The target was a beta-hydroxyacyl-ACP dehydratase from Bacteroidota.

Target sequence: MLTGDFFNIENLSQDNGSIKADIRLNAGHRIYSGHFPGMPVVPGVCQILIIKEVLCSCESDPALLSEAKVCKFINMMNPSDVSGLTCAITREELPGGGISFSGTLSDTNRTYLKIKGILRKENG

Starting minibinder sequence: MEFSPKMTWEQLNRAIEEFVEFFADPDPKNKEEIKSIMEMLVELMKEEGLTPEQIYAVLFGAPIN

Co-folded model of the target and the binder:
């Protein structure tokens, strides 16, 4: 779980299948010393996990990303360069019990990620 | 006739495994989830016709070239 270590969720809100959260990245995270010295970059998988964890924080049951239908990384994300990073998600329940979603990560100047996918519950 | 260095699929898979081990080391459950997501992304981008080097750049945010 990346929340509380790689990033923090601030100002989470929900309305009619829409979720919005302000994201505070930990720009001093240990991963940036190896990825890349002098030019820190947020890995694409970490950006997807931000969206997944924000969405899952609004769900009562644990769920996993089961499909990535569309995934576009539009701008390189430097953790020192973001200005008011926001996660915006729309979601709906599928007839079979999964959750279909669309998510974006963006700041005041740029969009970094657009993804569409499906979460499914993990049977416990 | 190609002068550009290329990453093999084997090299890409090794880079993914090394990242998963480094990033998720304190929690084995994170390791499984991160690996699953990276594999989904690889398959999606492979179907779009991306080379291993291009997929590496996308996954890790590396400079293209």
């Amino acid at each position: 779980m990346l929340t509380g270590d790689f990033f923090n969720i601030e100002n989470l809100s929900q309305d009619n299948g829409s979720i919005k959260a302000d994201i505070r990245l930990n720009a001093g995270h240990r991963i940036y010393s190896g990825h890349f010295p002098g030019m820190p970059v947020v890995p694409g998988v970490c950006q997807i996990l931000i969206i997944k964890e924000v969405l899952c924080s609004c769900e009562s049951d644990p769920a996993l990303l089961s499909e990535a239908k569309v995934c576009k990384f539009i701008n390189m994300m430097n953790p020192s360069d973001v200005s008011g990073l926001t996660c915006a998600i729309t979601r709906e329940e599928l007839p079979g019990g999964g959750i279909s979603f669309s998510g974006t990560l963006s700041d005041t100047n740029r969009t970094y990620l657009k993804i569409k996918g499906i979460l499914r519950k993990e049977n416990g | 006739m190609e002068f550009s260095p290329k990453m093999t699929w084997e090299q890409l898979n090794r880079a993914i495994e090394e990242f998963v081990e480094f990033f998720a080391d304190p929690d084995p459950k994170n390791k499984e989830e991160i690996k699953s997501i990276m594999e989904m992304l690889v398959e999606l981008m492979k179907e779009e016709g991306l080379t291993p080097e291009q997929i590496y750049a996308v996954l890790f945010g590396a400079p293209i070239n």

All structures and effects described here were predicted by computation, and none was measured by experiment.

The first candidate changed the binder's methionine 40 to isoleucine and phenylalanine 60 to leucine. Met40, in helix 2, lay against the target's strand residues Leu65, Ser66 and Glu67, while Phe60, in helix 3, packed and hydrogen-bonded with target His35. Adding these changes was predicted to make binding tighter, and the candidate became the baseline. Ile40 extended its contacts to target Ala68, whereas Leu60 only grazed target Pro43 and Gly44. Fuller coverage of the strand may have helped, although the two effects could not be separated.

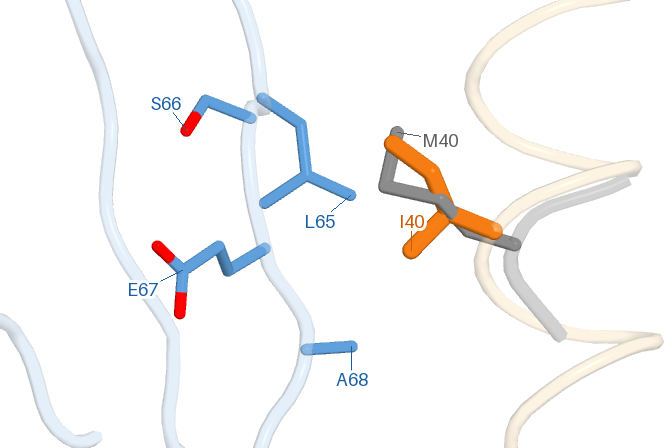
Methionine 40 to isoleucine beside target Leu65, Ser66, Glu67 and Ala68, with the old side chain gray, the new one orange and the target's residues blue. In every panel, a dashed line is a polar contact in that particular model; the text goes by what most predictions agree on, which may be fewer bonds.

The next candidate changed phenylalanine 22 to tyrosine and valine 58 to asparagine. Phe22, in helix 1, touched target Ile31 and made a backbone hydrogen bond to target Arg30. Val58, in helix 3, touched target Phe73 and shared a backbone hydrogen bond with target Gly44. Benchmarked against the baseline, the variant ranked higher for predicted binding, and both changes were kept. Asn58 retained only the Phe73 contact. Tyr22 packed against target Ile31 and Gly34 and hydrogen-bonded to their backbones, suggesting that its hydroxyl suited this helical edge.

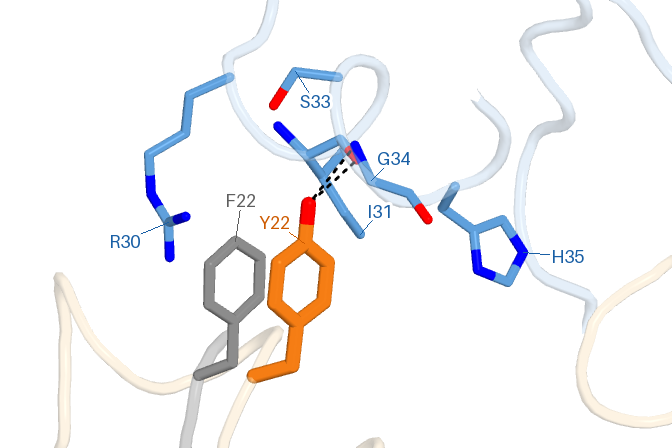
Phenylalanine 22 to tyrosine, with target residues Arg30, Ile31, Ser33, Gly34 and His35.

Tyrosine 22 to methionine was then paired with asparagine 58 to tryptophan, replacing the residues that met target Ile31 and Gly34, and target Phe73, respectively. Upon these changes, the complex was predicted to form less readily, and the baseline stood. Met22 touched only Ile31, and Trp58 found no partner beyond Phe73. Losing the tyrosine's hydrogen bonds was a plausible cause, but the tryptophan may also have contributed.

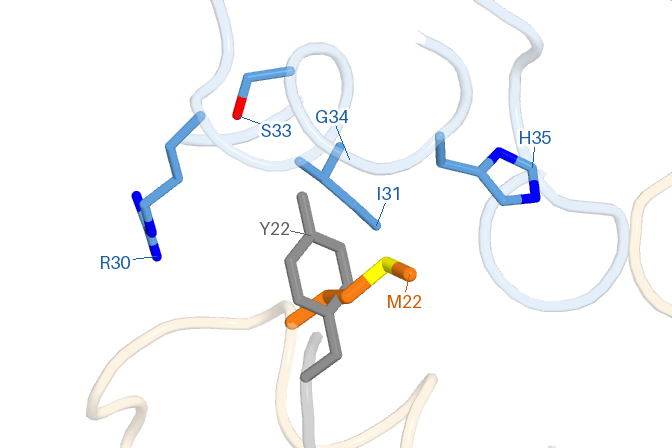
Tyrosine 22 to methionine, with target residues Arg30, Ile31, Ser33, Gly34 and His35.

Another candidate changed only asparagine 58, the neighbor of target Phe73, back to valine. This was expected to make binding weaker, so asparagine stayed. Val58 touched Phe73 and regained its backbone bond with target Gly44, but the binder's Tyr22 lost its hydrogen bonds. Asparagine thus had value of its own, perhaps through how it seated the rest of the binder.

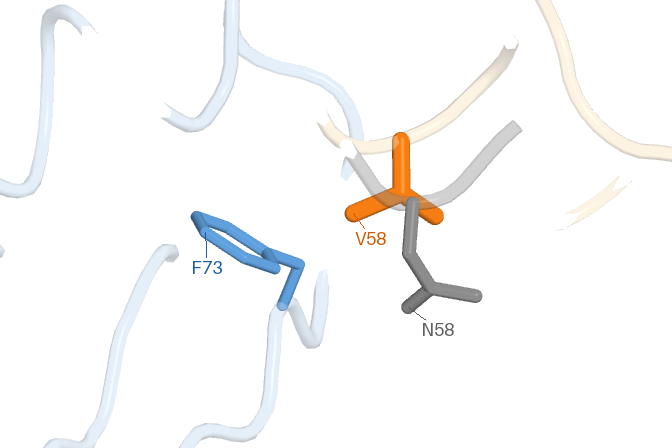
Asparagine 58 to valine beside target Phe73.

Glutamate 48 to aspartate came next, together with asparagine 58 to aspartate. Glu48, in helix 2, formed a salt bridge with target Lys72, and Asn58 rested on target Phe73. The variant ranked about equally with the baseline for predicted binding and was not adopted. Asp48 preserved the bridge, while Asp58 kept Phe73 and made a backbone bond with target Gly44. Conserving charge at one site and shape at the other probably explained the tolerance.

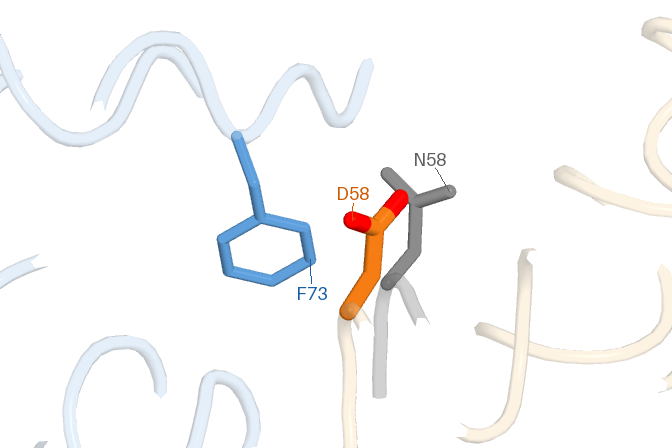
Asparagine 58 to aspartate beside target Phe73.

The following candidate changed isoleucine 40, which spanned the target's strand from Leu65 to Ala68, to serine. The complex was predicted to form far less readily, and the change was discarded. Ser40 held no lasting contact with the target, and the binder's Tyr22 and Asn30 lost hydrogen bonds elsewhere. A substantial nonpolar side chain on this strand apparently helped steady the wider interface.

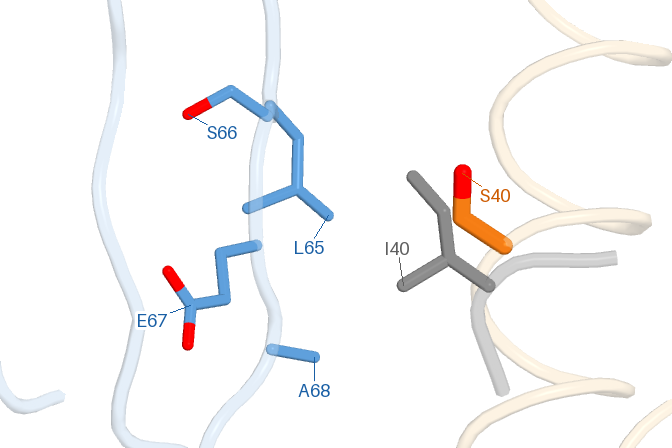
Isoleucine 40 to serine, with target residues Leu65, Ser66, Glu67 and Ala68.

In helix 1, phenylalanine 23 to tryptophan altered a ring that sat among target Leu2, Phe6, Ile31 and Cys46. Adding this change was expected to leave binding about the same, and phenylalanine remained. Trp23 kept those partners and also reached target His29. This largely hydrophobic patch seemed to have room for a bigger ring without rewarding it.

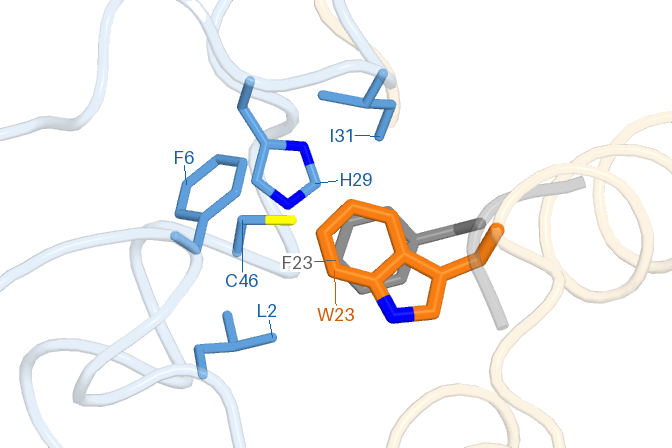
Phenylalanine 23 to tryptophan among target Leu2, Phe6, His29, Ile31 and Cys46.

The next candidate combined isoleucine 37 to threonine with alanine 62 to tyrosine. Ile37, in helix 2, contacted target Val45, Ile48, Leu49 and Leu65, while Ala62, in the loop after helix 3, hardly reached target Val41 and Met76. Benchmarked against the baseline, the variant ranked higher for predicted binding and replaced it. Thr37 kept all its partners except Leu65. Tyr62 packed against target Phe36, Val41 and Met76, and the binder's Pro63 gained target Phe73 and Ile74. Filling an underused hydrophobic surface was a likely benefit, though neither change was tested alone.

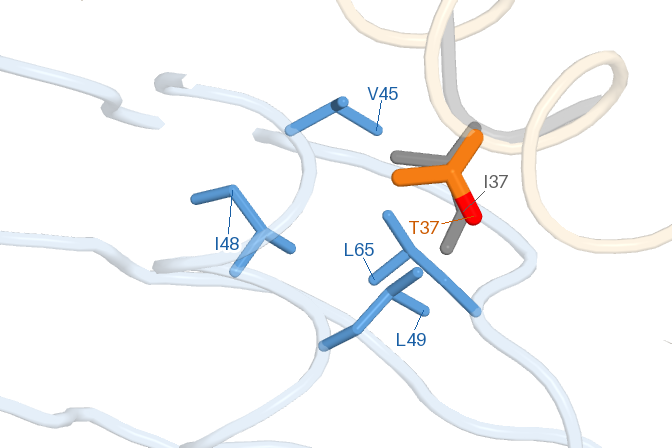
Isoleucine 37 to threonine, with target residues Val45, Ile48, Leu49 and Leu65.

Asparagine 58 to leucine was then tried with leucine 59 to threonine. In helix 3, Asn58 touched target Phe73, and the backbone of Leu59 hydrogen-bonded to those of target Gly44 and Val45. Upon these changes, the complex was predicted to form far less readily, so neither was kept. The binder shifted, with Leu58 taking over the bonds to Gly44 and Val45 and the backbone of Thr59 bonding to target His35. The helix appeared to have slipped into a less favorable register.

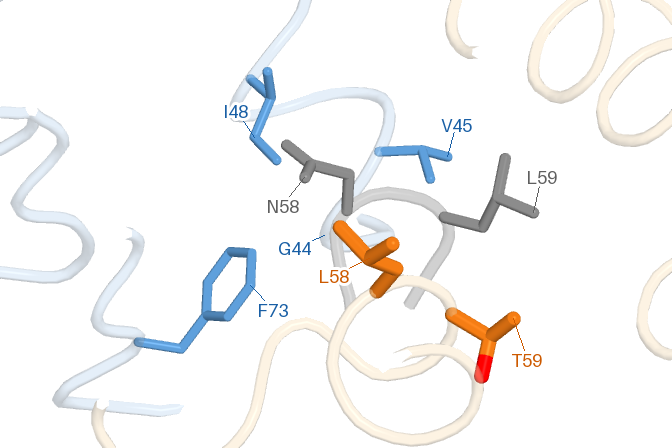
Asparagine 58 to leucine and leucine 59 to threonine near target Gly44, Val45, Ile48 and Phe73, with the old binder laid onto the new pose.

Aspartate 25 to asparagine altered a loop residue that only brushed target Arg30. Adding this change was predicted to make binding tighter, and it entered the baseline. The backbones of the binder's Asn25 and Phe23 now both hydrogen-bonded to Arg30. Removing a negative charge near an arginine might seem costly, but the aspartate had made no salt bridge, and the neutral amide may have let the loop settle closer.

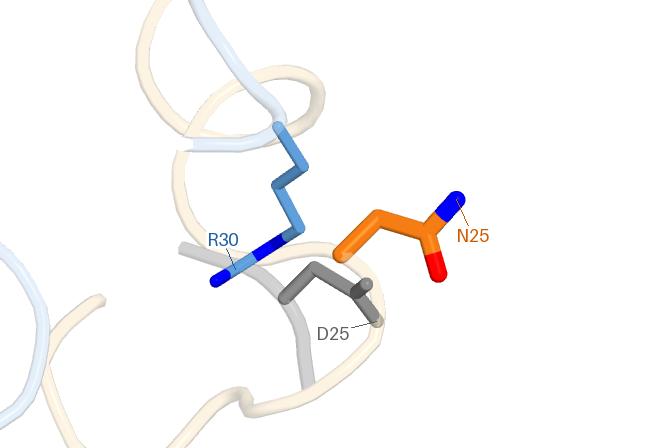
Aspartate 25 to asparagine beside target Arg30.

Leucine 41 to alanine shortened a helix 2 side chain that contacted target Ile48 and Cys71. Benchmarked against the baseline, the variant ranked about equally for predicted binding, and leucine was retained. Ala41 made only marginal contact with Ile48, so the leucine's packing apparently contributed little.

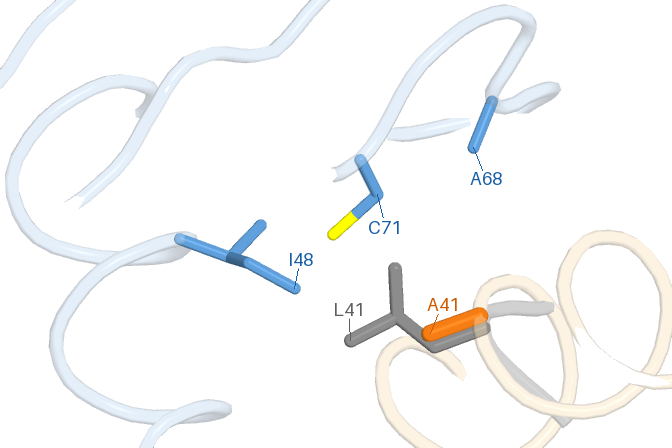
Leucine 41 to alanine, with target residues Ile48, Ala68 and Cys71.

A further candidate changed phenylalanine 23 to tyrosine and asparagine 58 to phenylalanine. Phe23 occupied the patch of target Leu2, Phe6, Ile31 and Cys46 and bonded through its backbone to target Arg30, while Asn58 met target Phe73. The complex was predicted to form far less readily, and the baseline held. Tyr23 kept only Ile31, and Phe58 touched target Cys71 as well as Phe73. Since tryptophan had been tolerated at position 23, the hydroxyl was more suspect than size there, although the ring at 58 could have shared the blame.

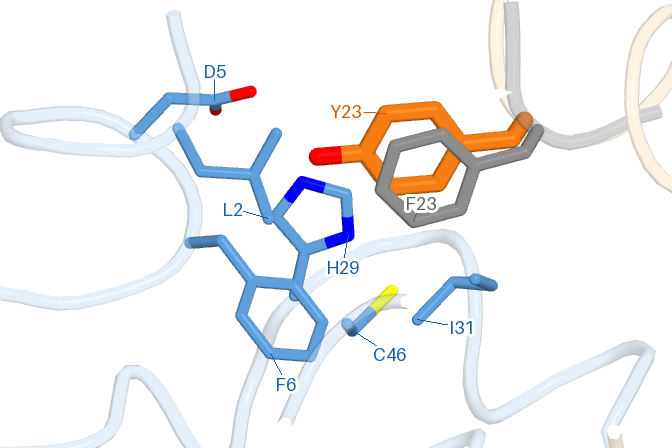
Phenylalanine 23 to tyrosine among target Leu2, Asp5, Phe6, His29, Ile31 and Cys46.

Asparagine 30 to phenylalanine was next combined with proline 63 to valine. Asn30, in helix 2, touched target Met1 and Leu2 and hydrogen-bonded to the Met1 backbone. Pro63 lay along the target from Phe73 to Met76. Adding the pair was expected to make binding weaker, and it was set aside. Phe30 gained target Leu49 but gave up the hydrogen bond, Val63 lost Met76, and the binder's backbone bonds to target Arg30 disappeared. The added hydrophobic contact seemingly did not offset these losses.

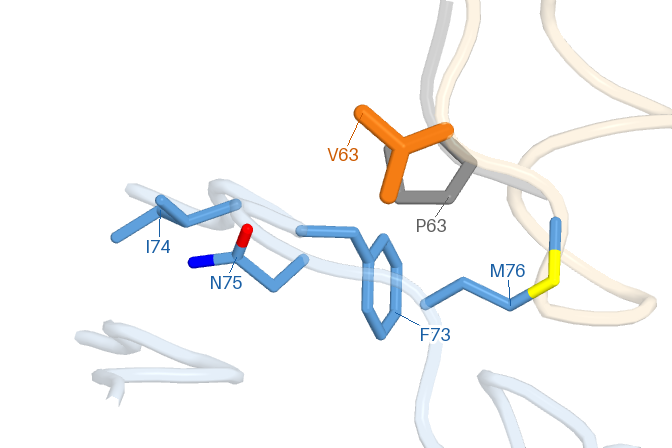
Proline 63 to valine, with target residues Phe73, Ile74, Asn75 and Met76.

Methionine 38 to alanine and leucine 44 to alanine together trimmed helix 2. Met38 touched target Val45, and Leu44 covered the target's strand from Ala68 to Cys71. The variant ranked about equally with the baseline for predicted binding and was not carried forward. Ala38 scarcely met Val45, and Ala44 kept only Ala68. The binder's Leu41 and Leu59 picked up contacts with Val45, which may have compensated.

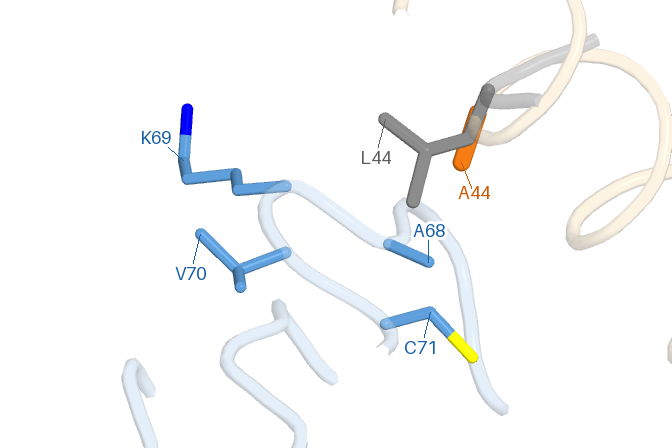
Leucine 44 to alanine, with target residues Ala68, Lys69, Val70 and Cys71.

Another candidate paired isoleucine 34 to valine with proline 63 to valine. Ile34, in helix 2, touched target Val45, and Pro63 ran along target Phe73 to Met76. Upon these changes, the complex was predicted to form less readily, and both were dropped. Each valine kept its predecessor's partners, so the contacts did not explain the result. Both candidates carrying Val63 had fallen behind, hinting that proline's rigidity mattered, but that change was never isolated.

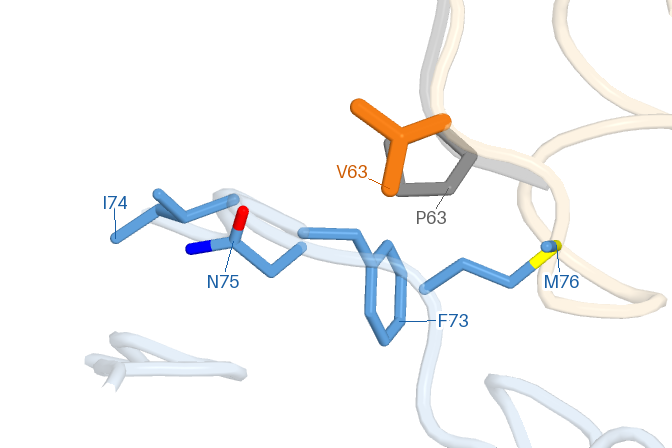
Proline 63 to valine beside target Phe73, Ile74, Asn75 and Met76.

Asparagine 58 to histidine was tried with leucine 60 to proline. Asn58 rested on target Phe73, while Leu60 packed against target His35 and bonded to it through the backbone. With these changes, the prediction no longer placed the binder reliably on the target, and the baseline stayed. No new contacts could be trusted. Proline lacks an amide hydrogen and may have distorted helix 3, though an effect of the histidine could not be excluded.

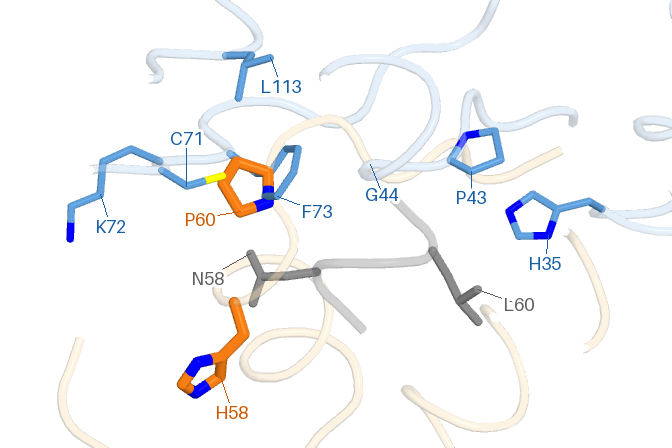
Leucine 60 to proline and asparagine 58 to histidine, with the variant laid onto the earlier design's pose near target His35, Pro43, Gly44, Cys71, Lys72, Phe73 and Leu113.

The best design was the baseline reached with aspartate 25 to asparagine, and it also carried Tyr22, Thr37, Ile40, Asn58, Leu60 and Tyr62. It ranked far above the starting binder for predicted binding, with a confidently modelled interface.

Final minibinder sequence: MEFSPKMTWEQLNRAIEEFVEYFANPDPKNKEEIKSTMEILVELMKEEGLTPEQIYANLLGYPIN

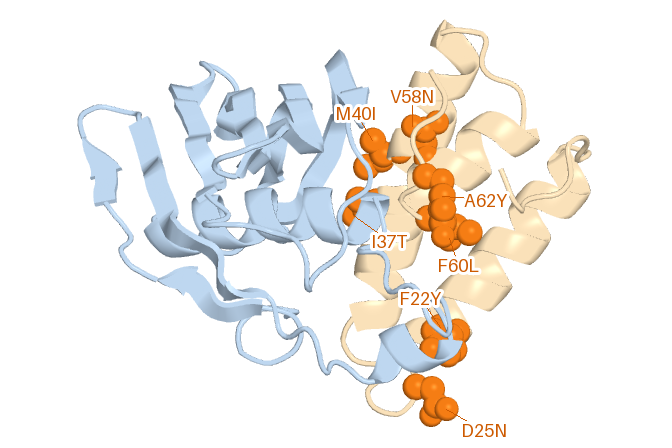
The whole final complex, with the target pale blue, the binder pale orange and the side chains that differ from the start as orange spheres.

Overall, the predictions favored a binder that combined nonpolar packing with hydrogen bonds involving the backbone. The clearest single-position preferences were isoleucine over serine at 40, on the target's Leu65 to Ala68 strand, asparagine over aspartate at 25, near target Arg30, and asparagine over valine at 58, beside target Phe73. Position 23 accepted phenylalanine or tryptophan in the patch around target Leu2 and Phe6. Evidence from paired changes supported Tyr22 against the backbone of target Ile31 and Gly34, Tyr62 on target Phe36, Val41 and Met76, and the retention of Asn30, Leu59 and Pro63. The binder's large side chains at 38, 41 and 44 mattered less. The predictions argued against a small polar residue at 40 and, less certainly, against tyrosine at 23, bulky residues at 58, and changes at 59 or 60 that could disturb the backbone bonds to target Gly44, Val45 and His35.